Editing a nanobody against the Streptomyces mini-circle protein

The target was the mini-circle protein from Streptomyces: MPSGWSPLELLKHLAYVERRWLRWGFLGEEMDERTAWGDDDPESGRWQVREDESPAQIRDLFARECAHSRRIVAAAGLQDRAADTGRFPPPAEPPTLSWILFHVLQEYARHAGHLDVVRELTDGRVGE

The starting nanobody, numbered sequentially along the chain, was: QVQLVESGGGSVQAGGSLRLSCAASGNASSLRNVGWFRQAPGKEREGVAALNRRDDDTYYADSVKGRFTVSLDNAKNTVYLQMNSLKPEDTALYYCAALRAQLRKGIFDSEFYRYWGQGTQVTVSA

The predicted pose of the binder on its target:
């Protein structure tokens, strides 16, 4: 791949971005590191799709994580504070939901151009 | 690991009072929402009263407003439910539940509560 990443790698990464910000971050759901990061490597910044993972499995994972996020957002207000264990431990004050959502949006916005470039190079279409 | 233990349930005649206690142990100091739910036979579990430890805001189901009071003793990590003017329809198994995040709009959405006690029975006879 000319870019060094694929659309499936990005989609899987975004599923774990959702999980890390909302389930782990906002709700403070207890997770070990492997559950929170999956195959994302925080030290190298690399994302991976394993050979035994199908596109359908990755799409399903992403859909499930987004559904979790939607339920959380529907039950919370923008000024509600995240759990102060797990991702946002003391001494720092945990973020509001609005802060978390801005960071999730920023992640998607950064990668939207990234995804268009990969599609363009992979299948020859120009994203708009 | 958080553990919640309810106590104070029992039988009382209509018009009477009971005080329920929910003692939290383990890593309980950062629990943000603590609440009381109840389940009567053949009915779904419903929210009764809850508080947010960050703001000390309290929340009540319409059916118990003015009769029930939720309060917190931070030194003992214990949440209380004072139940006055009890009615037969208050008969239920009462559960203490807790969540580490602040969750105001869905404060009675039981699906988000991570930690649950075993329950304490309250029976109100006519």

All structures here were computed rather than measured, so read every effect on binding as a prediction.

The first candidate carried A101V+K105N+R114V, all in the binder's CDR3, and as far as predicted binding went, the set was beneficial. A101 had rested against target F26, L27 and A83, and the valine sat against F26, A82 and A83. K105 had lain along target A75 and A76, hydrogen bonding to the A76 backbone, whereas the shorter asparagine bonded to the backbone of A74. At 114, valine gave up a salt bridge to target E30, kept contact with E29 and added G28.

The binder also shifted. Its R32 and R54 lost salt bridges to target D84 and E93, and R54 moved away from the like charge of target R81. Binder R100 took over the pairing with D84, while R104 made a backbone hydrogen bond to target A75 and settled against A76. No single edit could be credited, and all three were carried forward.

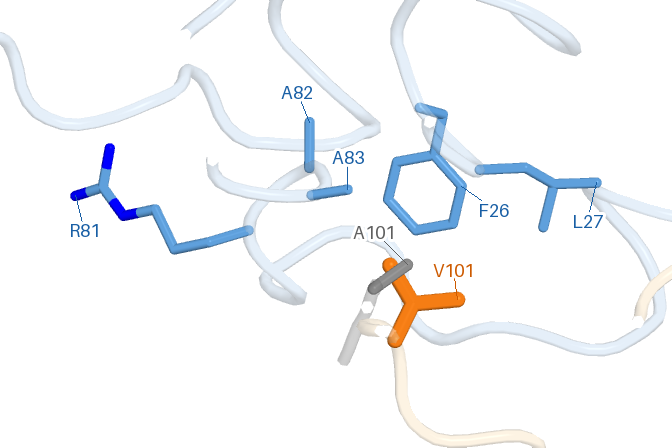
A101V is shown with target F26, L27, R81, A82 and A83, with the old side chain gray, the new one orange and target residues blue. These views use one predicted model apiece and draw its polar contacts as dashes; the description keeps to bonds found in a majority of the models.

The next candidate, S30I+Q102E+R104L, looked like a large step backward in predicted binding and was dropped. It could not be placed reliably on the target, so only the old contacts offered clues. Binder S30, in CDR1, had hydrogen bonded to target D84, and R104 had formed a salt bridge with target D80. Neither hydrocarbon replacement could do the same, and glutamate at 102 may have brought a negative charge near D80.

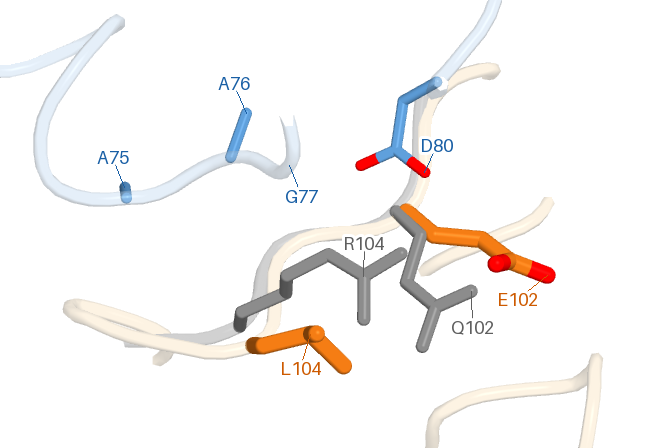
R104L and Q102E are shown with target A75, A76, G77 and D80.

With L99Q+F112Y+Y115H, computed affinity sank far below that of the best design so far, again with no dependable binding geometry. Binder L99 had grazed target L27, F112 had lain against target R71, I72 and A75, and Y115 against target E30. Each replacement was more polar, which may have suited these packing roles poorly, though their separate effects were unknown. None was kept.

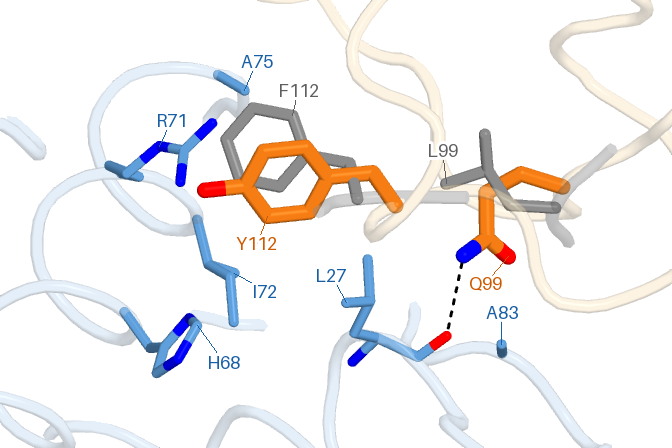
F112Y and L99Q are shown with target L27, H68, R71, I72, A75 and A83.

Given F112L alone, the nanobody was predicted to bind more readily. Leucine kept the contacts with R71 and I72 on the target helix and let go of A75. Binder N105 gained a backbone hydrogen bond to that alanine, while R104 lost contact with target G77. A smaller hydrophobic side chain perhaps let the loop sit better against the helix, and the edit was retained.

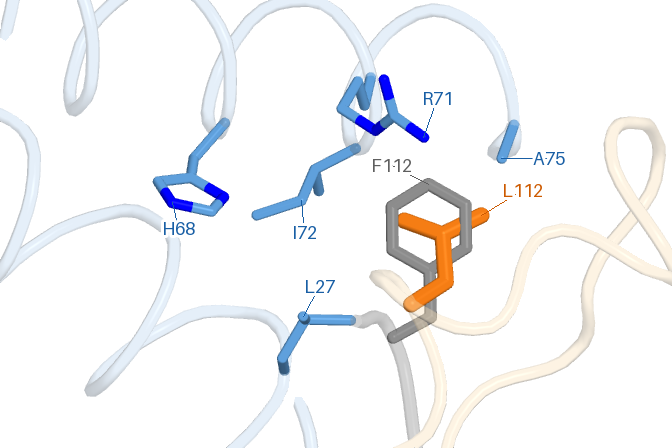
F112L is shown with target L27, H68, R71, I72 and A75.

E111L made essentially no difference to modelled binding. The binder's glutamate had leaned on target R71, and leucine did too, adding side-chain contact and a hydrogen bond from its backbone to target H68. Those additions may only have offset the loss of a negative charge beside the arginine. Glutamate stayed.

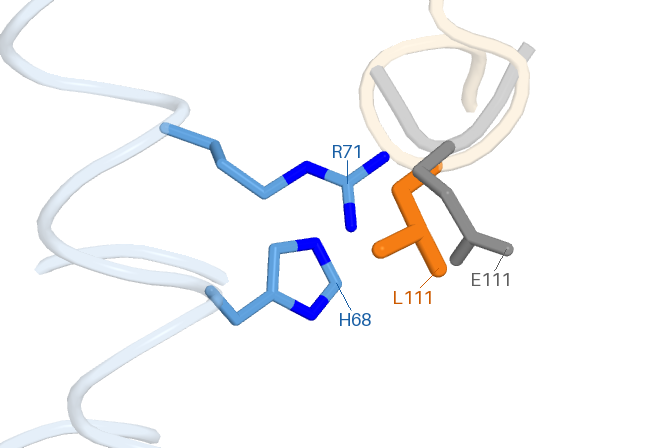
E111L is shown with target H68 and R71.

Under L99V, predicted binding was better. By this stage binder L99 had no consistent contact with the target, but valine rested against target L27, and binder V114 picked up contact with target G28. The compact, beta-branched side chain may have helped seat the base of CDR3 on this nonpolar patch. L99V joined the best design so far.

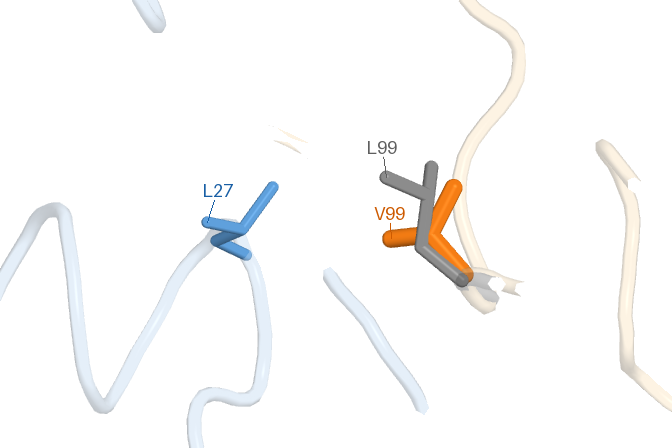
L99V is shown with target L27.

As for D109R, the edit was strongly detrimental to predicted binding and was discarded. Binder D109 had formed a salt bridge with target R71, whereas the arginine lay against target A75 and the whole binder moved. Target D84 traded binder S30 and R100 for R32 and R54, R100 paired with target E30, and V99 left target L27. Reversing the charge opposite R71 probably drove the rearrangement, and the new salt bridges did not make up for it.

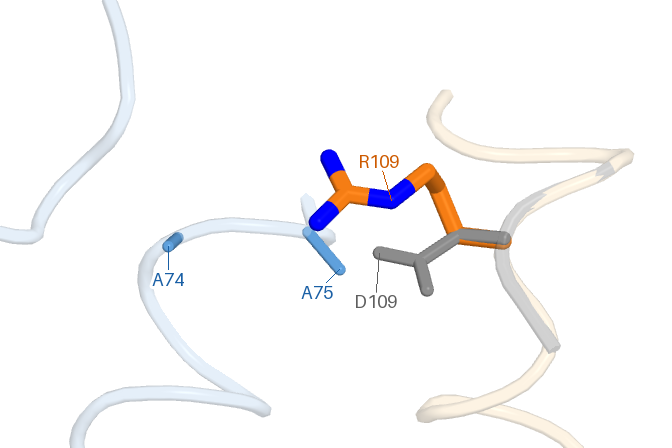
D109R is shown with target A74 and A75, with the old binder laid onto the new pose.

Honestly, Q102N looked like a wash in the predictions. The binder's glutamine only brushed target A75, A76 and D80, and the shorter amide did the same, so there seemed little to gain or lose. Q102 remained.

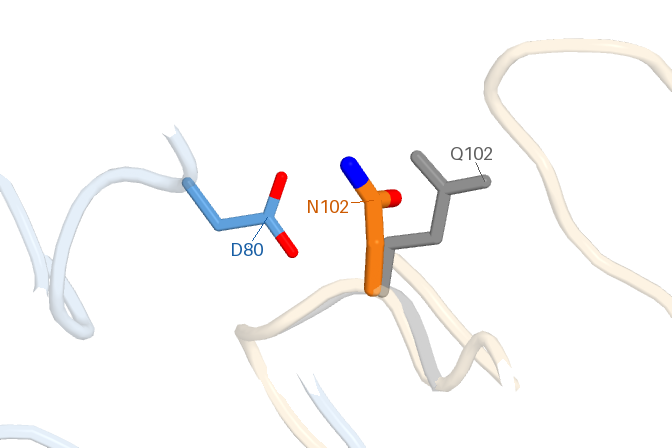
Q102N is shown with target D80.

The L103R candidate's expected affinity fell far below that of the best design so far, and it was set aside. Binder L103 had only skimmed target A75, yet with arginine no reliable complex emerged. So slight a contact did not explain the loss. Possibly a long, charged side chain disturbed the loop or fitted poorly beside the nonpolar target surface.

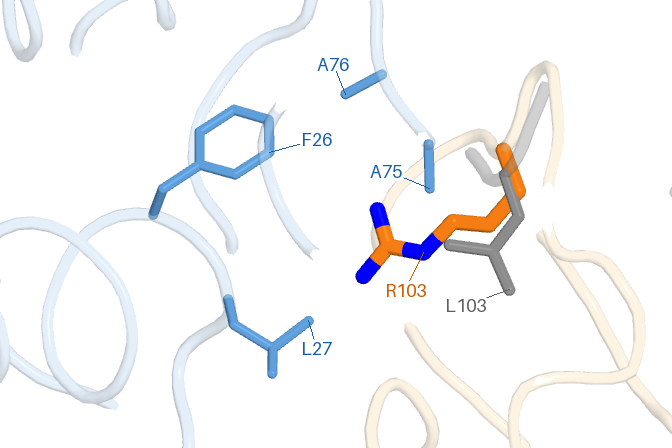
L103R is shown with target F26, L27, A75 and A76.

Carrying Q102L, the nanobody was predicted to bind much as before. Like glutamine, leucine stayed at the fringe of target A75, A76 and D80, apparently finding nowhere to bury its hydrophobic surface. It was not adopted.

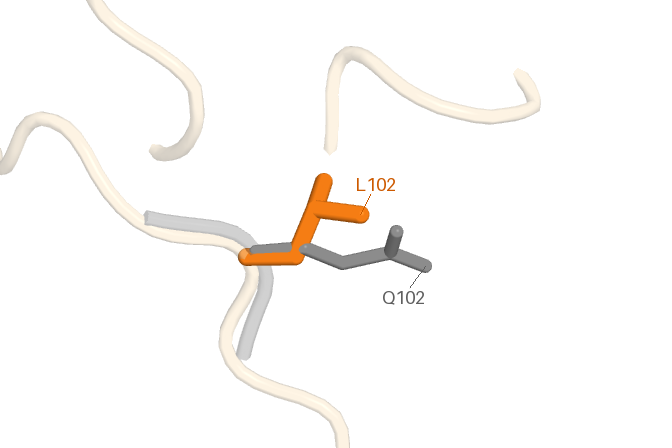
Q102L is shown with no target residue close enough to be drawn.

N105H left computed binding about the same. Histidine lost the asparagine's hydrogen bond to the backbone of target A74 but kept the main-chain bond to target A75. That suggested the side-chain bond was dispensable, at least with histidine in its place. The binder kept N105.

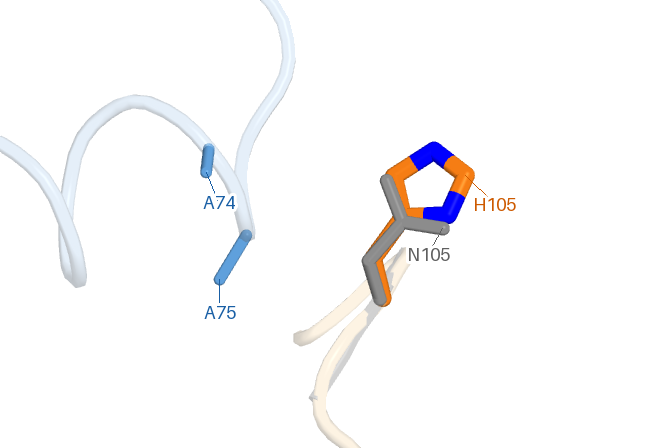
N105H is shown with target A74 and A75.

Under L103I, predicted binding was essentially unaffected, and leucine was retained. Isoleucine made the same glancing contact with target A75, and binder L112 gained contact with that alanine to no evident benefit. Set beside L103R, this suggested that hydrophobic character mattered more at 103 than exact shape.

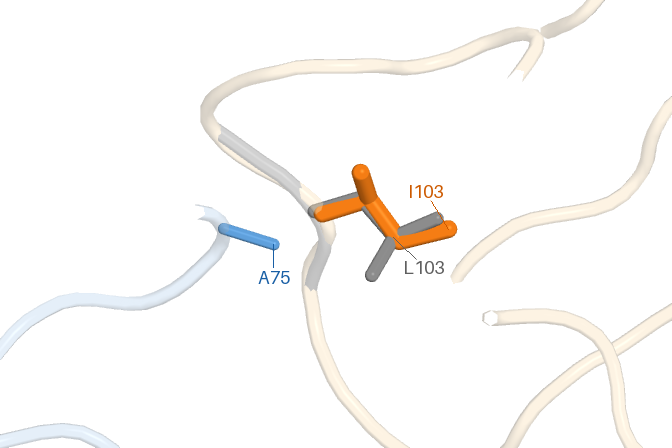
L103I is shown with target A75.

As far as modelled binding went, R104H was neutral. Histidine preserved the backbone hydrogen bond to target A75 and the contact with A76, and it replaced the salt bridge to target D80 with a hydrogen bond. A polar partner for D80 therefore seemed sufficient, even without arginine's firm positive charge. The binder kept R104.

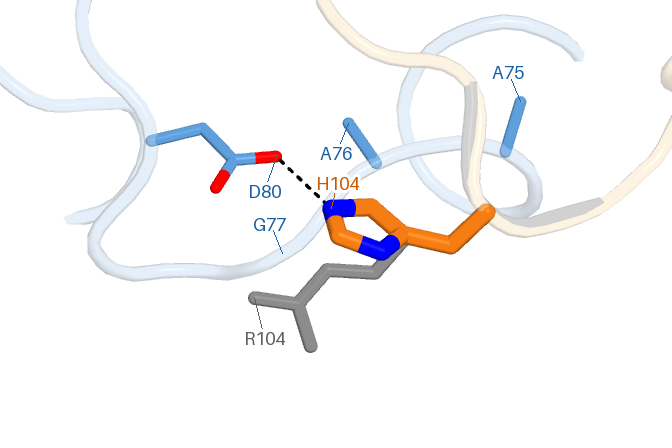
R104H is shown with target A75, A76, G77 and D80.

L112P looked like a long step backward in the predictions and was rejected. Where leucine had sat against target R71 and I72, proline made only marginal contact with L27, R71 and A75. The effects spread: binder S30 and R100 both released target D84, R100 turned to target E30, and V99 lost target L27. Proline's short reach and constrained backbone probably cost both the local packing and the shape of the loop.

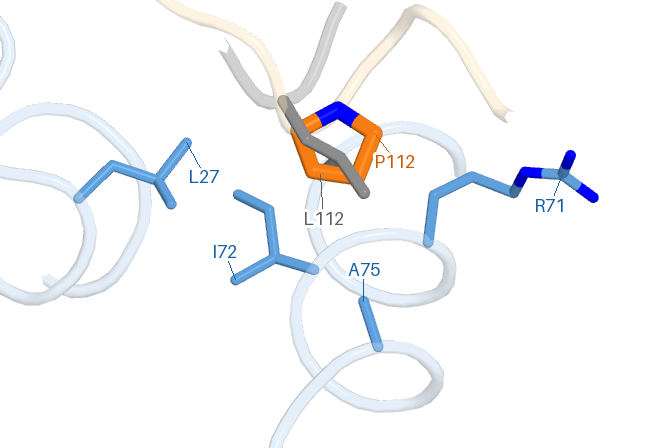
L112P is shown with target L27, R71, I72 and A75.

The Q102T candidate's predicted affinity stayed about level with the best design so far. Threonine, like glutamine, asparagine and leucine before it, hardly engaged target A75, A76 and D80, so this side chain seemed to contribute little. The edit was not carried forward.

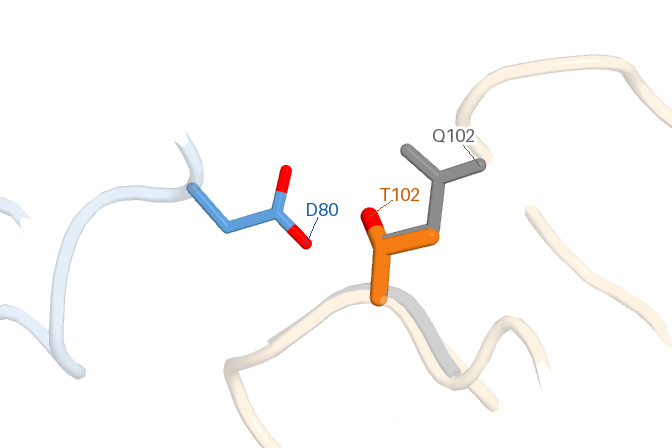
Q102T is shown with target D80.

With S30R+V101L+R104L, the nanobody was predicted to bind far less readily, and the set was dropped. Binder R30 turned the serine's hydrogen bond with target D84 into a salt bridge, and L101 added target L27 to the valine's contacts with F26 and A83. L104 kept the backbone bond to target A75 and lay against A75 and A76, but lost the salt bridge to D80. Elsewhere, binder E111 and Y115 gained hydrogen bonds to target H68 and E30, while V99 lost target L27 and V114 lost target G28. The larger residue at 101 may have displaced V99, and losing the D80 pairing may also have hurt. Both candidates containing R104L fared badly, but that edit was never tried alone.

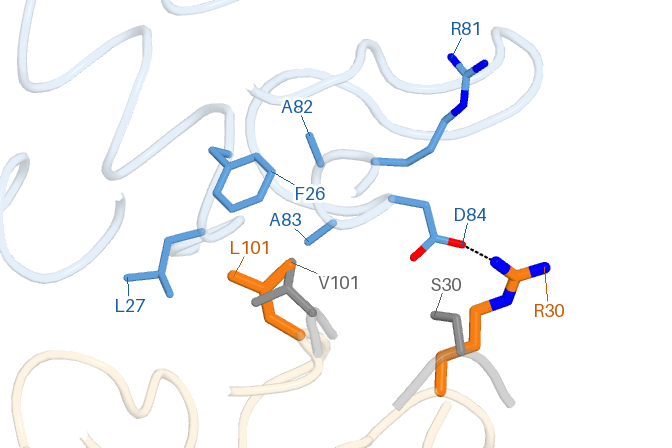
V101L and S30R are shown with target F26, L27, R81, A82, A83 and D84.

The best design overall carried L99V+A101V+K105N+F112L+R114V and was predicted to bind far better than the start, in a confidently modelled complex.

Its sequence was: QVQLVESGGGSVQAGGSLRLSCAASGNASSLRNVGWFRQAPGKEREGVAALNRRDDDTYYADSVKGRFTVSLDNAKNTVYLQMNSLKPEDTALYYCAAVRVQLRNGIFDSELYVYWGQGTQVTVSA

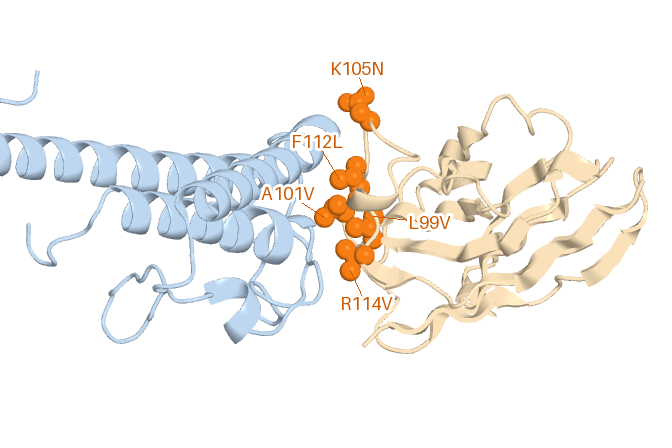
The final complex is shown with the target pale blue, the binder pale orange and the side chains that differ from the start as orange spheres.

Against this target, the predictions favored an interface carried by CDR3, with modestly sized hydrophobic side chains. Valine at binder position 99 suited target L27, and leucine at 112 suited target R71 and I72, each supported by a single edit. Valines at 101 and 114 covered target F26 and A83 and the stretch from L27 to E29, though their benefit was seen only together with K105N. Binder Y115 lay against target E30.

Around that packing, the predictions favored matched polar groups: acidic D109 and E111 on the binder facing target R71, S30 and R100 meeting target D84, and arginine or histidine at 104 meeting target D80. The backbone at binder positions 104 and 105 held on to target A75. Position 103 accepted leucine or isoleucine, 105 asparagine or histidine, 111 glutamate or leucine, and 102 every uncharged residue tried.

The clearest things to avoid in the binder were arginine at 109 or 103 and proline at 112. More tentatively, since the evidence came from combined edits, the predictions argued against making 99, 112 and 115 more polar, enlarging 101 beyond valine, or leaving target D80 without a polar partner.